Side-chain replacements in a nanobody against a Vibrio Arm domain

The starting design is a 119-residue nanobody that lies across a helix and the neighbouring strands of its target, an Arm DNA-binding domain-containing protein from Vibrio parahaemolyticus.

Target: MTITERALKSKNNFPTDKPHQDLADGGGLLARFYKSGKISFCYRFRWQGKQAILTIGTYPQVSLKEAREVHREAKKMLARENEHPLLCTMEQA

Starting design: QVQLVESGGGLVQPGGSLRLSCAASGSIARYLNIGWYRQAPGEQRESVASMILGKFLNYADSVKGRFTISRDNAKNTVALQMNSLKPEDTAVYYCHALVLYSGSLDDYWGQGTQVTVSS

Predicted structure:
């Protein structure tokens, strides 16, 4: 299932007993609906066996289209780093 | 060991401007996320501005239109241009980076720089 504009605009569909609820768009992209009514796009992924989350931005200031663009670029970066792990070289100061 | 060093804080009158800079030590790196947080006394630390993947920008509602985050790739620095400063912007400002390596995902924080907006 993917996120729709209708789902984003129906933001009052939030269960009251949790701090947030997530709606998945696939590939680790999700919209996080907070109790306050805030909607944030996040990218949840695994890196070397560990869970991580990248906060992309808040709807509607960040559109669904923009969130998907950031997600695609982040996935590309992770794939490149996993295959060619010289993204960053750290040197003693 | 990555170090983040902030500079550019100080005392300024309301309506004034400051430019904060964050320098990373070591080699050129591509950051998953790099940005600025701030914390006023007695308050929780809050995100001010961020840059994802070196190009996607986000701002807190309270600073949008007044603050601009930018990066100088040649100098491996990130700046926060702060215009139209208000007393409410008074805080310690921290540079933060999330850096992805093949073997780790690490957060790095600067030591902070004080910004004071007072008449």
């Amino acid at each position: 299932m993917t996120i729709t504009e209708r789902a984003l605009k129906s933001k009052n569909n939030f269960p009251t007993d949790k701090p947030h609820q997530d709606l998945a768009d696939g590939g680790g992209l999700l919209a996080r609906f907070y109790k306050s009514g805030k909607i944030s796009f996040c990218y949840r992924f695994r890196w070397q066996g560990k869970q991580a989350i990248l906060t992309i931005g808040t709807y509607p200031q960040v559109s669904l289209k923009e969130a998907r663009e950031v997600h695609r670029e982040a996935k590309k970066m992770l794939a490149r780093e996993n295959e060619h792990p010289l993204l960053c070289t750290m040197e003693q100061a | 060991q990555v170090q983040l060093v902030e500079s550019g804080g100080g005392l300024v009158q309301p309506g004034g401007s400051l430019r904060l800079s964050c320098a990373a030590s070591g080699s050129i790196a591509r950051y998953l996320n790099i940005g600025w947080y701030r914390q006023a006394p007695g308050e929780q630390r809050e995100s001010v501005a961020s840059m994802i993947l070196g190009k996607f920008l986000n701002y807190a509602d309270s600073v949008k239109g007044r603050f601009t985050i930018s990066r100088d790739n040649a100098k491996n620095t990130v700046a926060l241009q702060m215009n139209s400063l208000k007393p409410e912007d008074t805080a310690v400002y921290y540079c933060h980076a999330l850096v992805l390596y093949s073997g780790s995902l690490d957060d790095y924080w600067g030591q902070g720089t004080q910004v004071t907006v007072s008449s």

Numbering runs sequentially along each chain, with no antibody scheme. In CDR2, binder Leu53, Lys55 and Phe56 meet the target's helix around Glu73, while Ile52 and Asn58 meet its strand around Ile56. CDR1 touches target Phe45, Met77 and Leu87, and CDR3 reaches around target Trp47. Every structure and outcome here is computed, and none comes from an experiment.

Trial 1. Problem: Which way does p.Phe56Tyr shift predicted affinity? Solution: Upward. Binder Phe56 lies against target Glu69, Val70 and Glu73, and tyrosine keeps Val70 and Glu73. Its hydroxyl may suit this acidic helix surface, although the contacts show no clear gain. The variant becomes the baseline, the design on which further replacements are made.

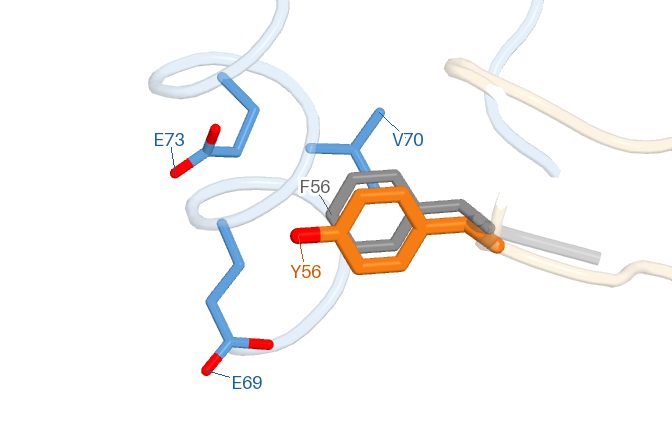
The p.Phe56Tyr site, with the old side chain gray, the new one orange, and target Glu69, Val70 and Glu73 blue. These views use one predicted model apiece and draw its polar contacts as dashes; the text counts only contacts that most of the models share.

Trial 2. Problem: How does p.Ile52Val stack up against the baseline? Solution: Ahead in predicted binding. Valine retains isoleucine's contacts with target Leu54 and Ile56. The smaller side chain may let the loops settle closer: binder Leu32 gains target Leu78, binder Leu53 regains Met77, and the binder's Gly103 backbone hydrogen-bonds to Trp47. Val52 is carried forward.

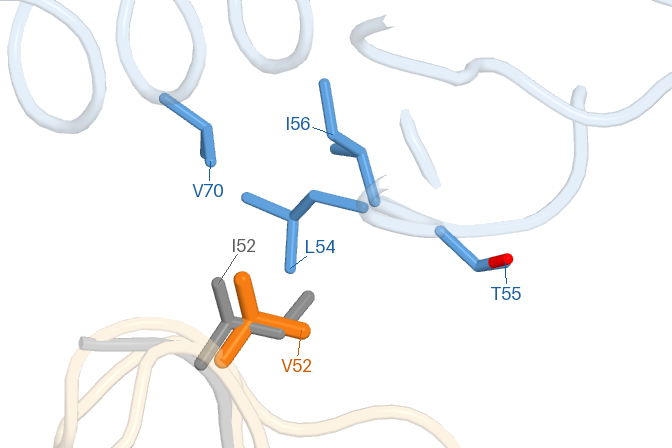
The p.Ile52Val replacement beside target Leu54 and Ile56.

Trial 3. Problem: Does p.Leu100Arg weaken or strengthen the modelled association? Solution: It weakens it greatly. Binder Leu100 rests on target Trp47 and Glu81, whereas arginine reaches Arg80 and hydrogen-bonds to the Met77 backbone. The pose shifts, and binder Lys55 loses its salt bridge to Glu73. A charged group is probably a poor substitute for nonpolar cover on Trp47. Leu100 stays.

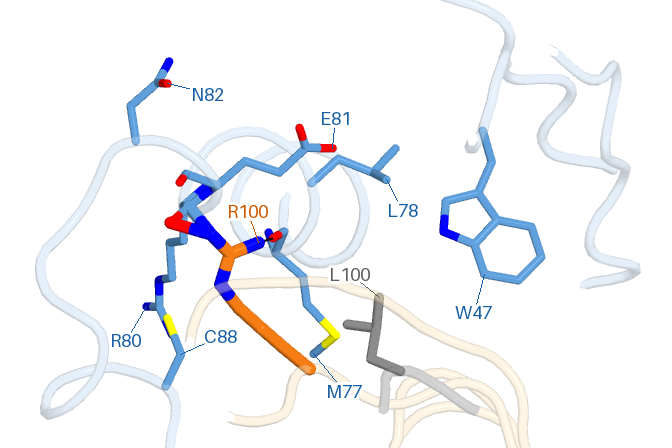
The p.Leu100Arg replacement near target Trp47, Met77, Arg80 and Glu81.

Trial 4. Problem: Where does p.Leu53Glu + p.Leu98Phe + p.Gly103Ser send affinity? Solution: Far downward, by prediction. In the baseline, binder Leu53 covers the target helix from Val70 to Met77, Leu98 touches target Leu54, and Gly103 makes backbone hydrogen bonds to Trp47 and Gln48. The variant has no reliable placement, so no single replacement can be blamed. It is discarded.

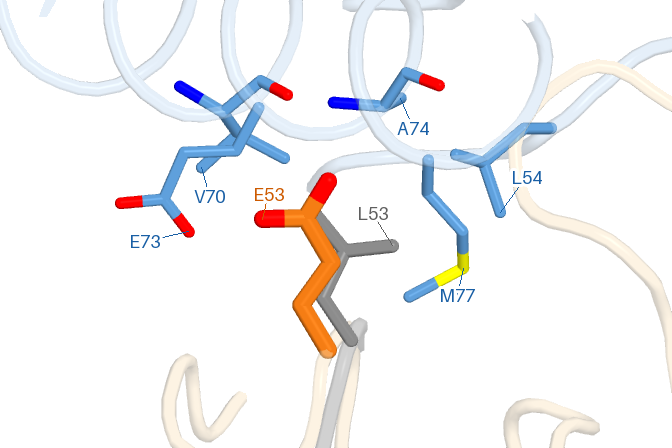
The p.Leu53Glu replacement, laid onto the earlier pose, by target Val70, Glu73, Ala74 and Met77.

Trial 5. Problem: How does p.Lys55Arg + p.Val99Ala + p.Leu100Phe compare with the baseline? Solution: It is predicted to bind better. Binder Arg55 preserves the salt bridge to target Glu73, and position 99 makes no lasting contact either way. Phe100 keeps Trp47 and Glu81 and adds Leu78, plausibly filling that patch more fully, though its contribution is not isolated. All three enter the baseline.

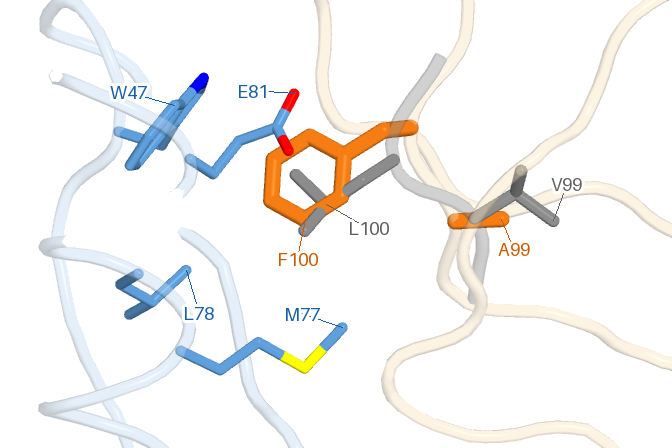
The p.Leu100Phe and p.Val99Ala replacements, with target Trp47, Leu78 and Glu81.

Trial 6. Problem: Does p.Ser104Gly loosen or tighten the association? Solution: Neither, by prediction. Binder Ser104 only grazes target Trp47 and Gln48, and glycine still grazes Gln48, so the side chain seems to contribute little. The baseline stands.

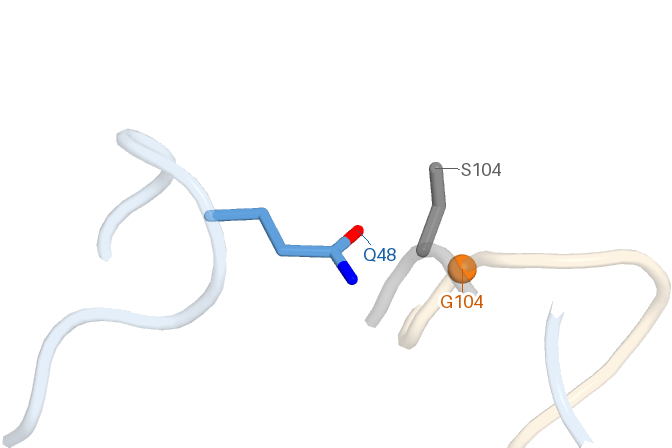
The p.Ser104Gly replacement next to target Gln48.

Trial 7. Problem: In which direction does p.Leu53Ser + p.Ser102Thr + p.Asp106Val move affinity? Solution: It is expected to drop steeply. The replacements remove binder Leu53 from the target helix, alter Ser102 at its faint contact with Cys88, and take away the charge pairing Asp106 with target Lys50. Either the lost packing or the lost charge could matter, but the variant's pose is too uncertain to tell. None is kept.

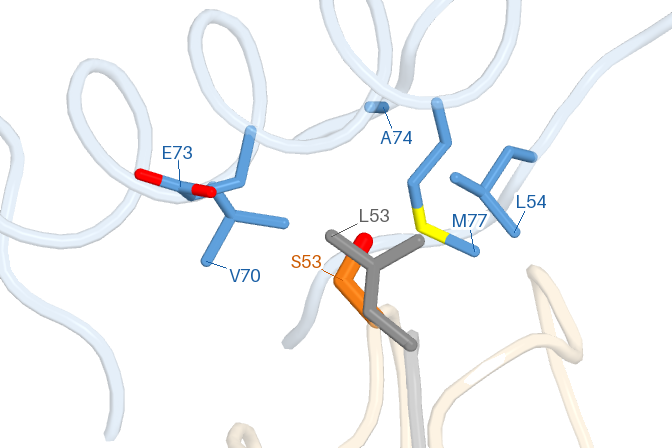
The p.Leu53Ser replacement, with target Glu73, Ala74 and Met77.

Trial 8. Problem: Where does p.Leu98Ile + p.Phe100Thr + p.Leu105Val stand against the baseline? Solution: Far behind in modelled binding. Binder position 98 trades packing on target Leu54 for a brush with Ile53. Thr100 holds none of phenylalanine's contacts, Val105 keeps Trp47 but loses Phe45, and the pose moves. These beta-branched side chains probably lack the reach to cover the nonpolar surface. The baseline remains.

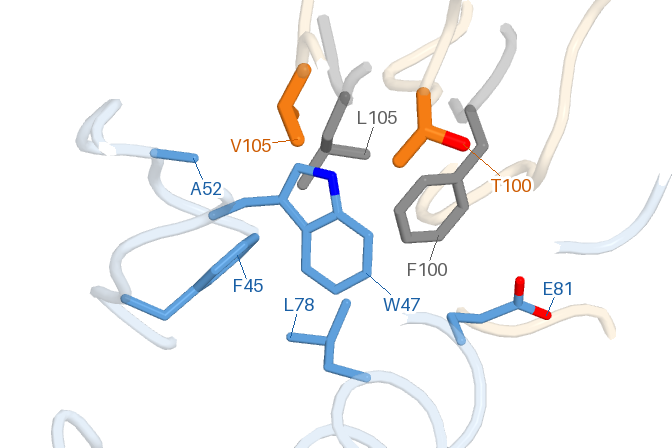
The p.Leu105Val and p.Phe100Thr replacements near target Phe45, Trp47 and Leu78.

Trial 9. Problem: Does p.Tyr31Arg + p.Tyr56Glu + p.Asn58Pro strengthen or weaken predicted binding? Solution: It weakens it sharply. Binder position 31 skims target Met77 before and after. Glu56 gives up tyrosine's contact with Val70 and brings negative charge toward an acidic helix. Pro58 touches Gln61 and Val62 but cannot donate asparagine's hydrogen bond to the Ile56 backbone. The pose shifts, with the cause unresolved among the replacements, and the set is dropped.

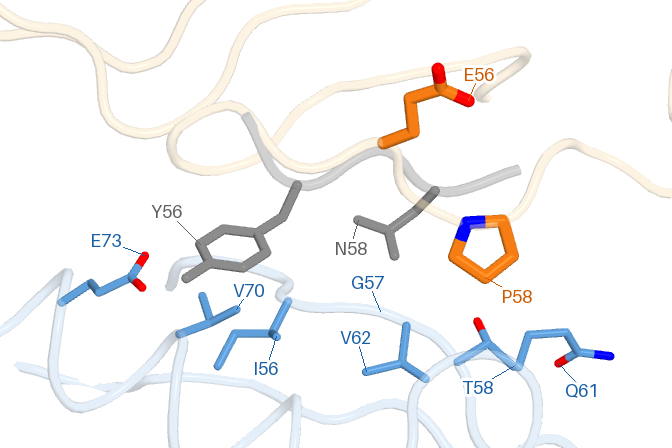
The p.Asn58Pro and p.Tyr56Glu replacements by target Ile56, Gln61, Val62 and Val70.

Trial 10. Problem: Which way does p.Asn58Leu take affinity? Solution: Downward, in the prediction. Leucine loses the hydrogen bond to the target's Ile56 backbone and only skims Ile56, Gly57 and Val62. Binder Val52 also leaves Ile56, and binder Tyr59 loses its backbone bond to Gln61. Leucine apparently offers too little packing in exchange, so Asn58 stays.

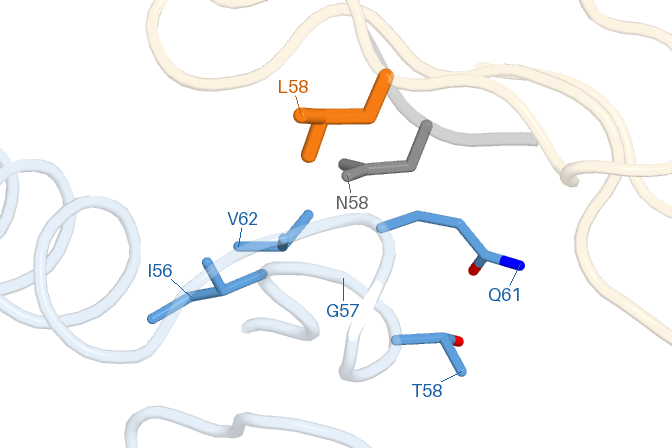
The p.Asn58Leu replacement beside target Ile56, Gly57 and Val62.

Trial 11. Problem: How does p.Leu53Ser + p.Leu98Thr + p.Ser104Phe measure up to the baseline? Solution: Its predicted binding falls far behind. Binder Ser53 hardly reaches the helix that leucine covers, and Thr98 loses target Leu54. Phe104, like serine, merely grazes Trp47 and Gln48. Exchanging both leucines for small polar residues is the likely cost, and nothing is retained.

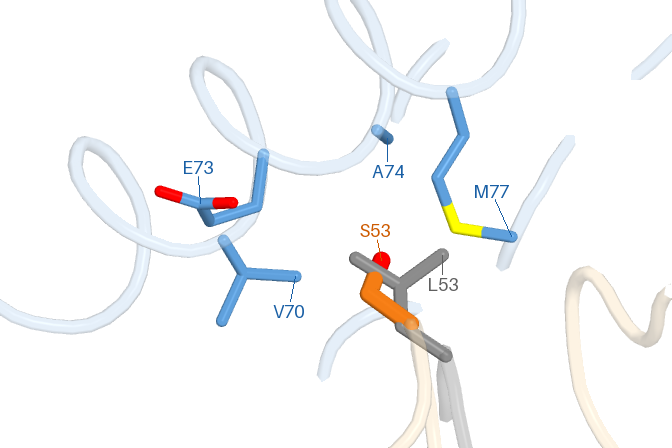
The p.Leu53Ser replacement facing target Val70, Glu73, Ala74 and Met77.

Trial 12. Problem: Does p.Asn33Tyr + p.Asn58Phe + p.Gly103Met weaken or strengthen the association? Solution: It is predicted to do neither. Binder Tyr33 keeps asparagine's contact with target Leu54. Phe58 loses the bond to Ile56 but packs against Val62 and Val70, which may compensate where leucine cannot. Met103 keeps the backbone bond to Gln48, loses that to Trp47, and touches Pro85. Gains and losses may cancel, and the baseline is unchanged.

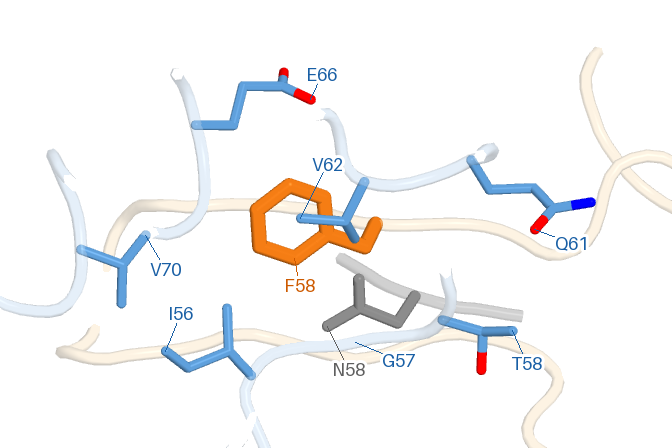
The p.Asn58Phe replacement near target Ile56, Val62 and Val70.

Trial 13. Problem: How does p.Gly103Tyr shift affinity? Solution: Predicted affinity stays about level. The binder backbone here still hydrogen-bonds to target Gln48, though no longer to Trp47. Since the contact runs through the main chain, the side chain seems fairly free to vary. Gly103 stays.

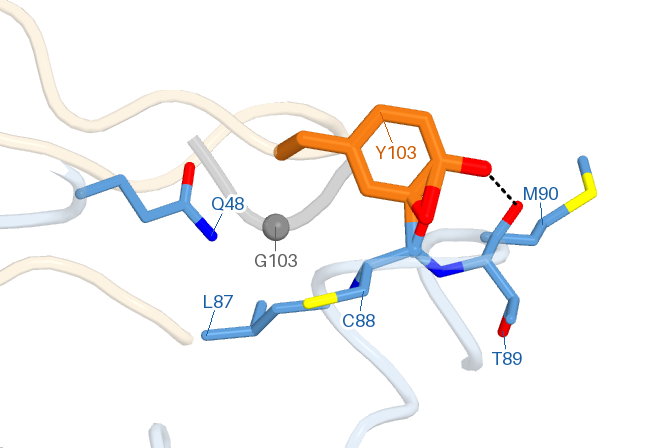
The p.Gly103Tyr replacement, with target Gln48, Leu87 and Cys88.

Trial 14. Problem: Where does p.Arg30Leu fall relative to the baseline? Solution: Roughly level in predicted binding. Binder Arg30 forms a salt bridge with target Glu81, while leucine leans on Met77 instead. A nonpolar contact may stand in for the ion pair here. The baseline keeps arginine.

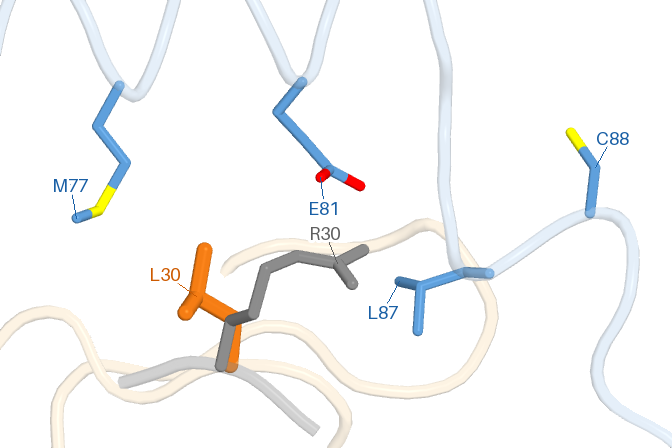
The p.Arg30Leu replacement by target Met77 and Glu81.

Trial 15. Problem: Does p.Tyr59Leu + p.Phe100Val + p.Asp106Glu tighten or loosen the association? Solution: It loosens it, by prediction. Binder position 59 loses its backbone bond to target Gln61, Val100 keeps Trp47 and Glu81 but not Leu78, and Glu106 fails to hold aspartate's salt bridge with Lys50. Any of these losses could contribute, and the set is left behind.

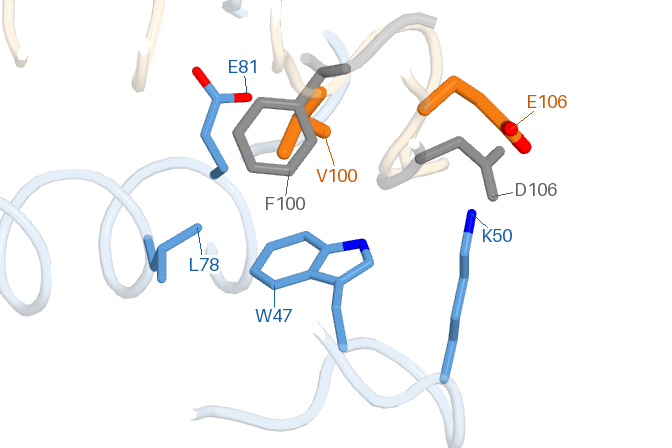
The p.Phe100Val and p.Asp106Glu replacements near target Trp47, Lys50, Leu78 and Glu81.

Trial 16. Problem: In which direction does p.Ser104Arg move affinity? Solution: Neither; it is expected to stay about the same. Where binder Ser104 brushes target Trp47 and Gln48, arginine comes near the like-charged Lys50. A flexible side chain at the rim can presumably tolerate this. Ser104 stays.

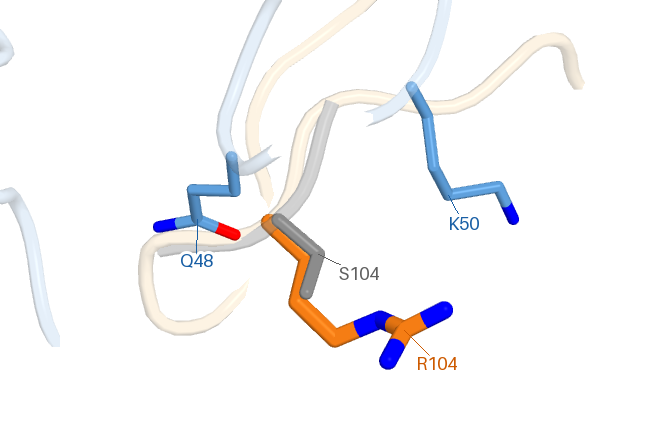
The p.Ser104Arg replacement beside target Gln48 and Lys50.

Trial 17. Problem: How does p.Leu53Glu stack up against the baseline? Solution: Far behind in predicted binding. Like leucine, binder Glu53 lies against target Glu73, Ala74 and Met77, and it even adds a hydrogen bond to the Ala74 backbone. Yet it sets a carboxylate on a largely nonpolar patch beside another acid, probably at a high cost in desolvation and repulsion. Leu53 stays.

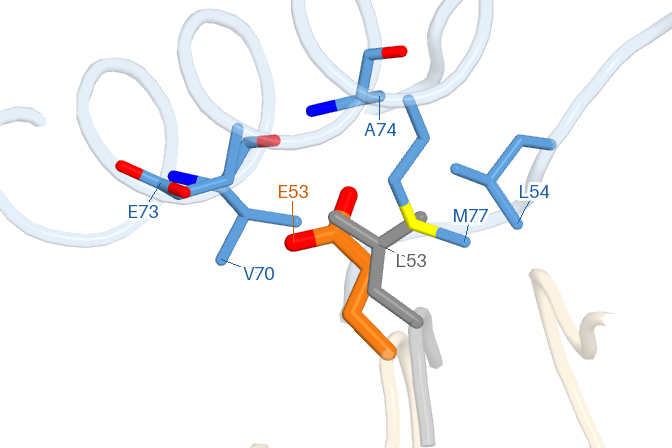
The p.Leu53Glu replacement against target Glu73, Ala74 and Met77.

The best design overall comes from trial 5 and carries p.Ile52Val + p.Lys55Arg + p.Phe56Tyr + p.Val99Ala + p.Leu100Phe. It is predicted to bind far better than the start, with moderate confidence in the modelled interface.

Final design: QVQLVESGGGLVQPGGSLRLSCAASGSIARYLNIGWYRQAPGEQRESVASMVLGRYLNYADSVKGRFTISRDNAKNTVALQMNSLKPEDTAVYYCHALAFYSGSLDDYWGQGTQVTVSS

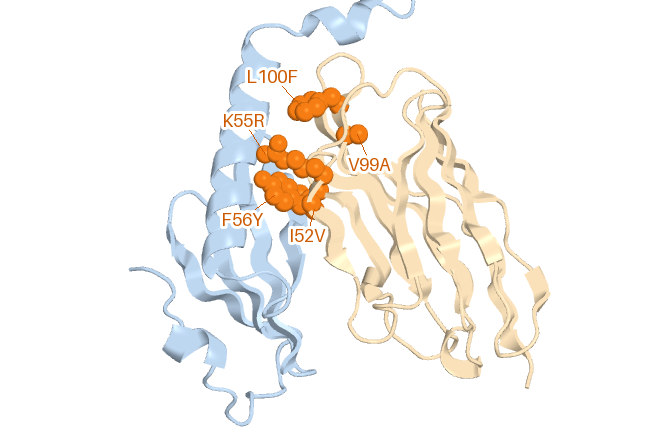
The final complex, with the target pale blue, the binder pale orange, and side chains that differ from the start as orange spheres.

For this target, the predictions favor nonpolar cover on both helix and strands. Binder position 53 wants leucine against target Ala74 and Met77, and position 100 a large hydrophobe such as phenylalanine against Trp47 and Leu78. Valine at 52 and tyrosine at 56 each improve the prediction alone. Leucines at 98 and 105 appear worth keeping over target Leu54 and Phe45, although neither is tested singly.

Around this core, the favored design pairs binder Arg55 with target Glu73, binder Asp106 with Lys50, and binder Asn58 with the Ile56 backbone. Binder positions 30, 103 and 104 tolerate the single replacements tried. The predictions argue most directly against glutamate at 53, arginine at 100 and leucine at 58, and, from combined trials only, against shrinking the side chains at 53 and 100.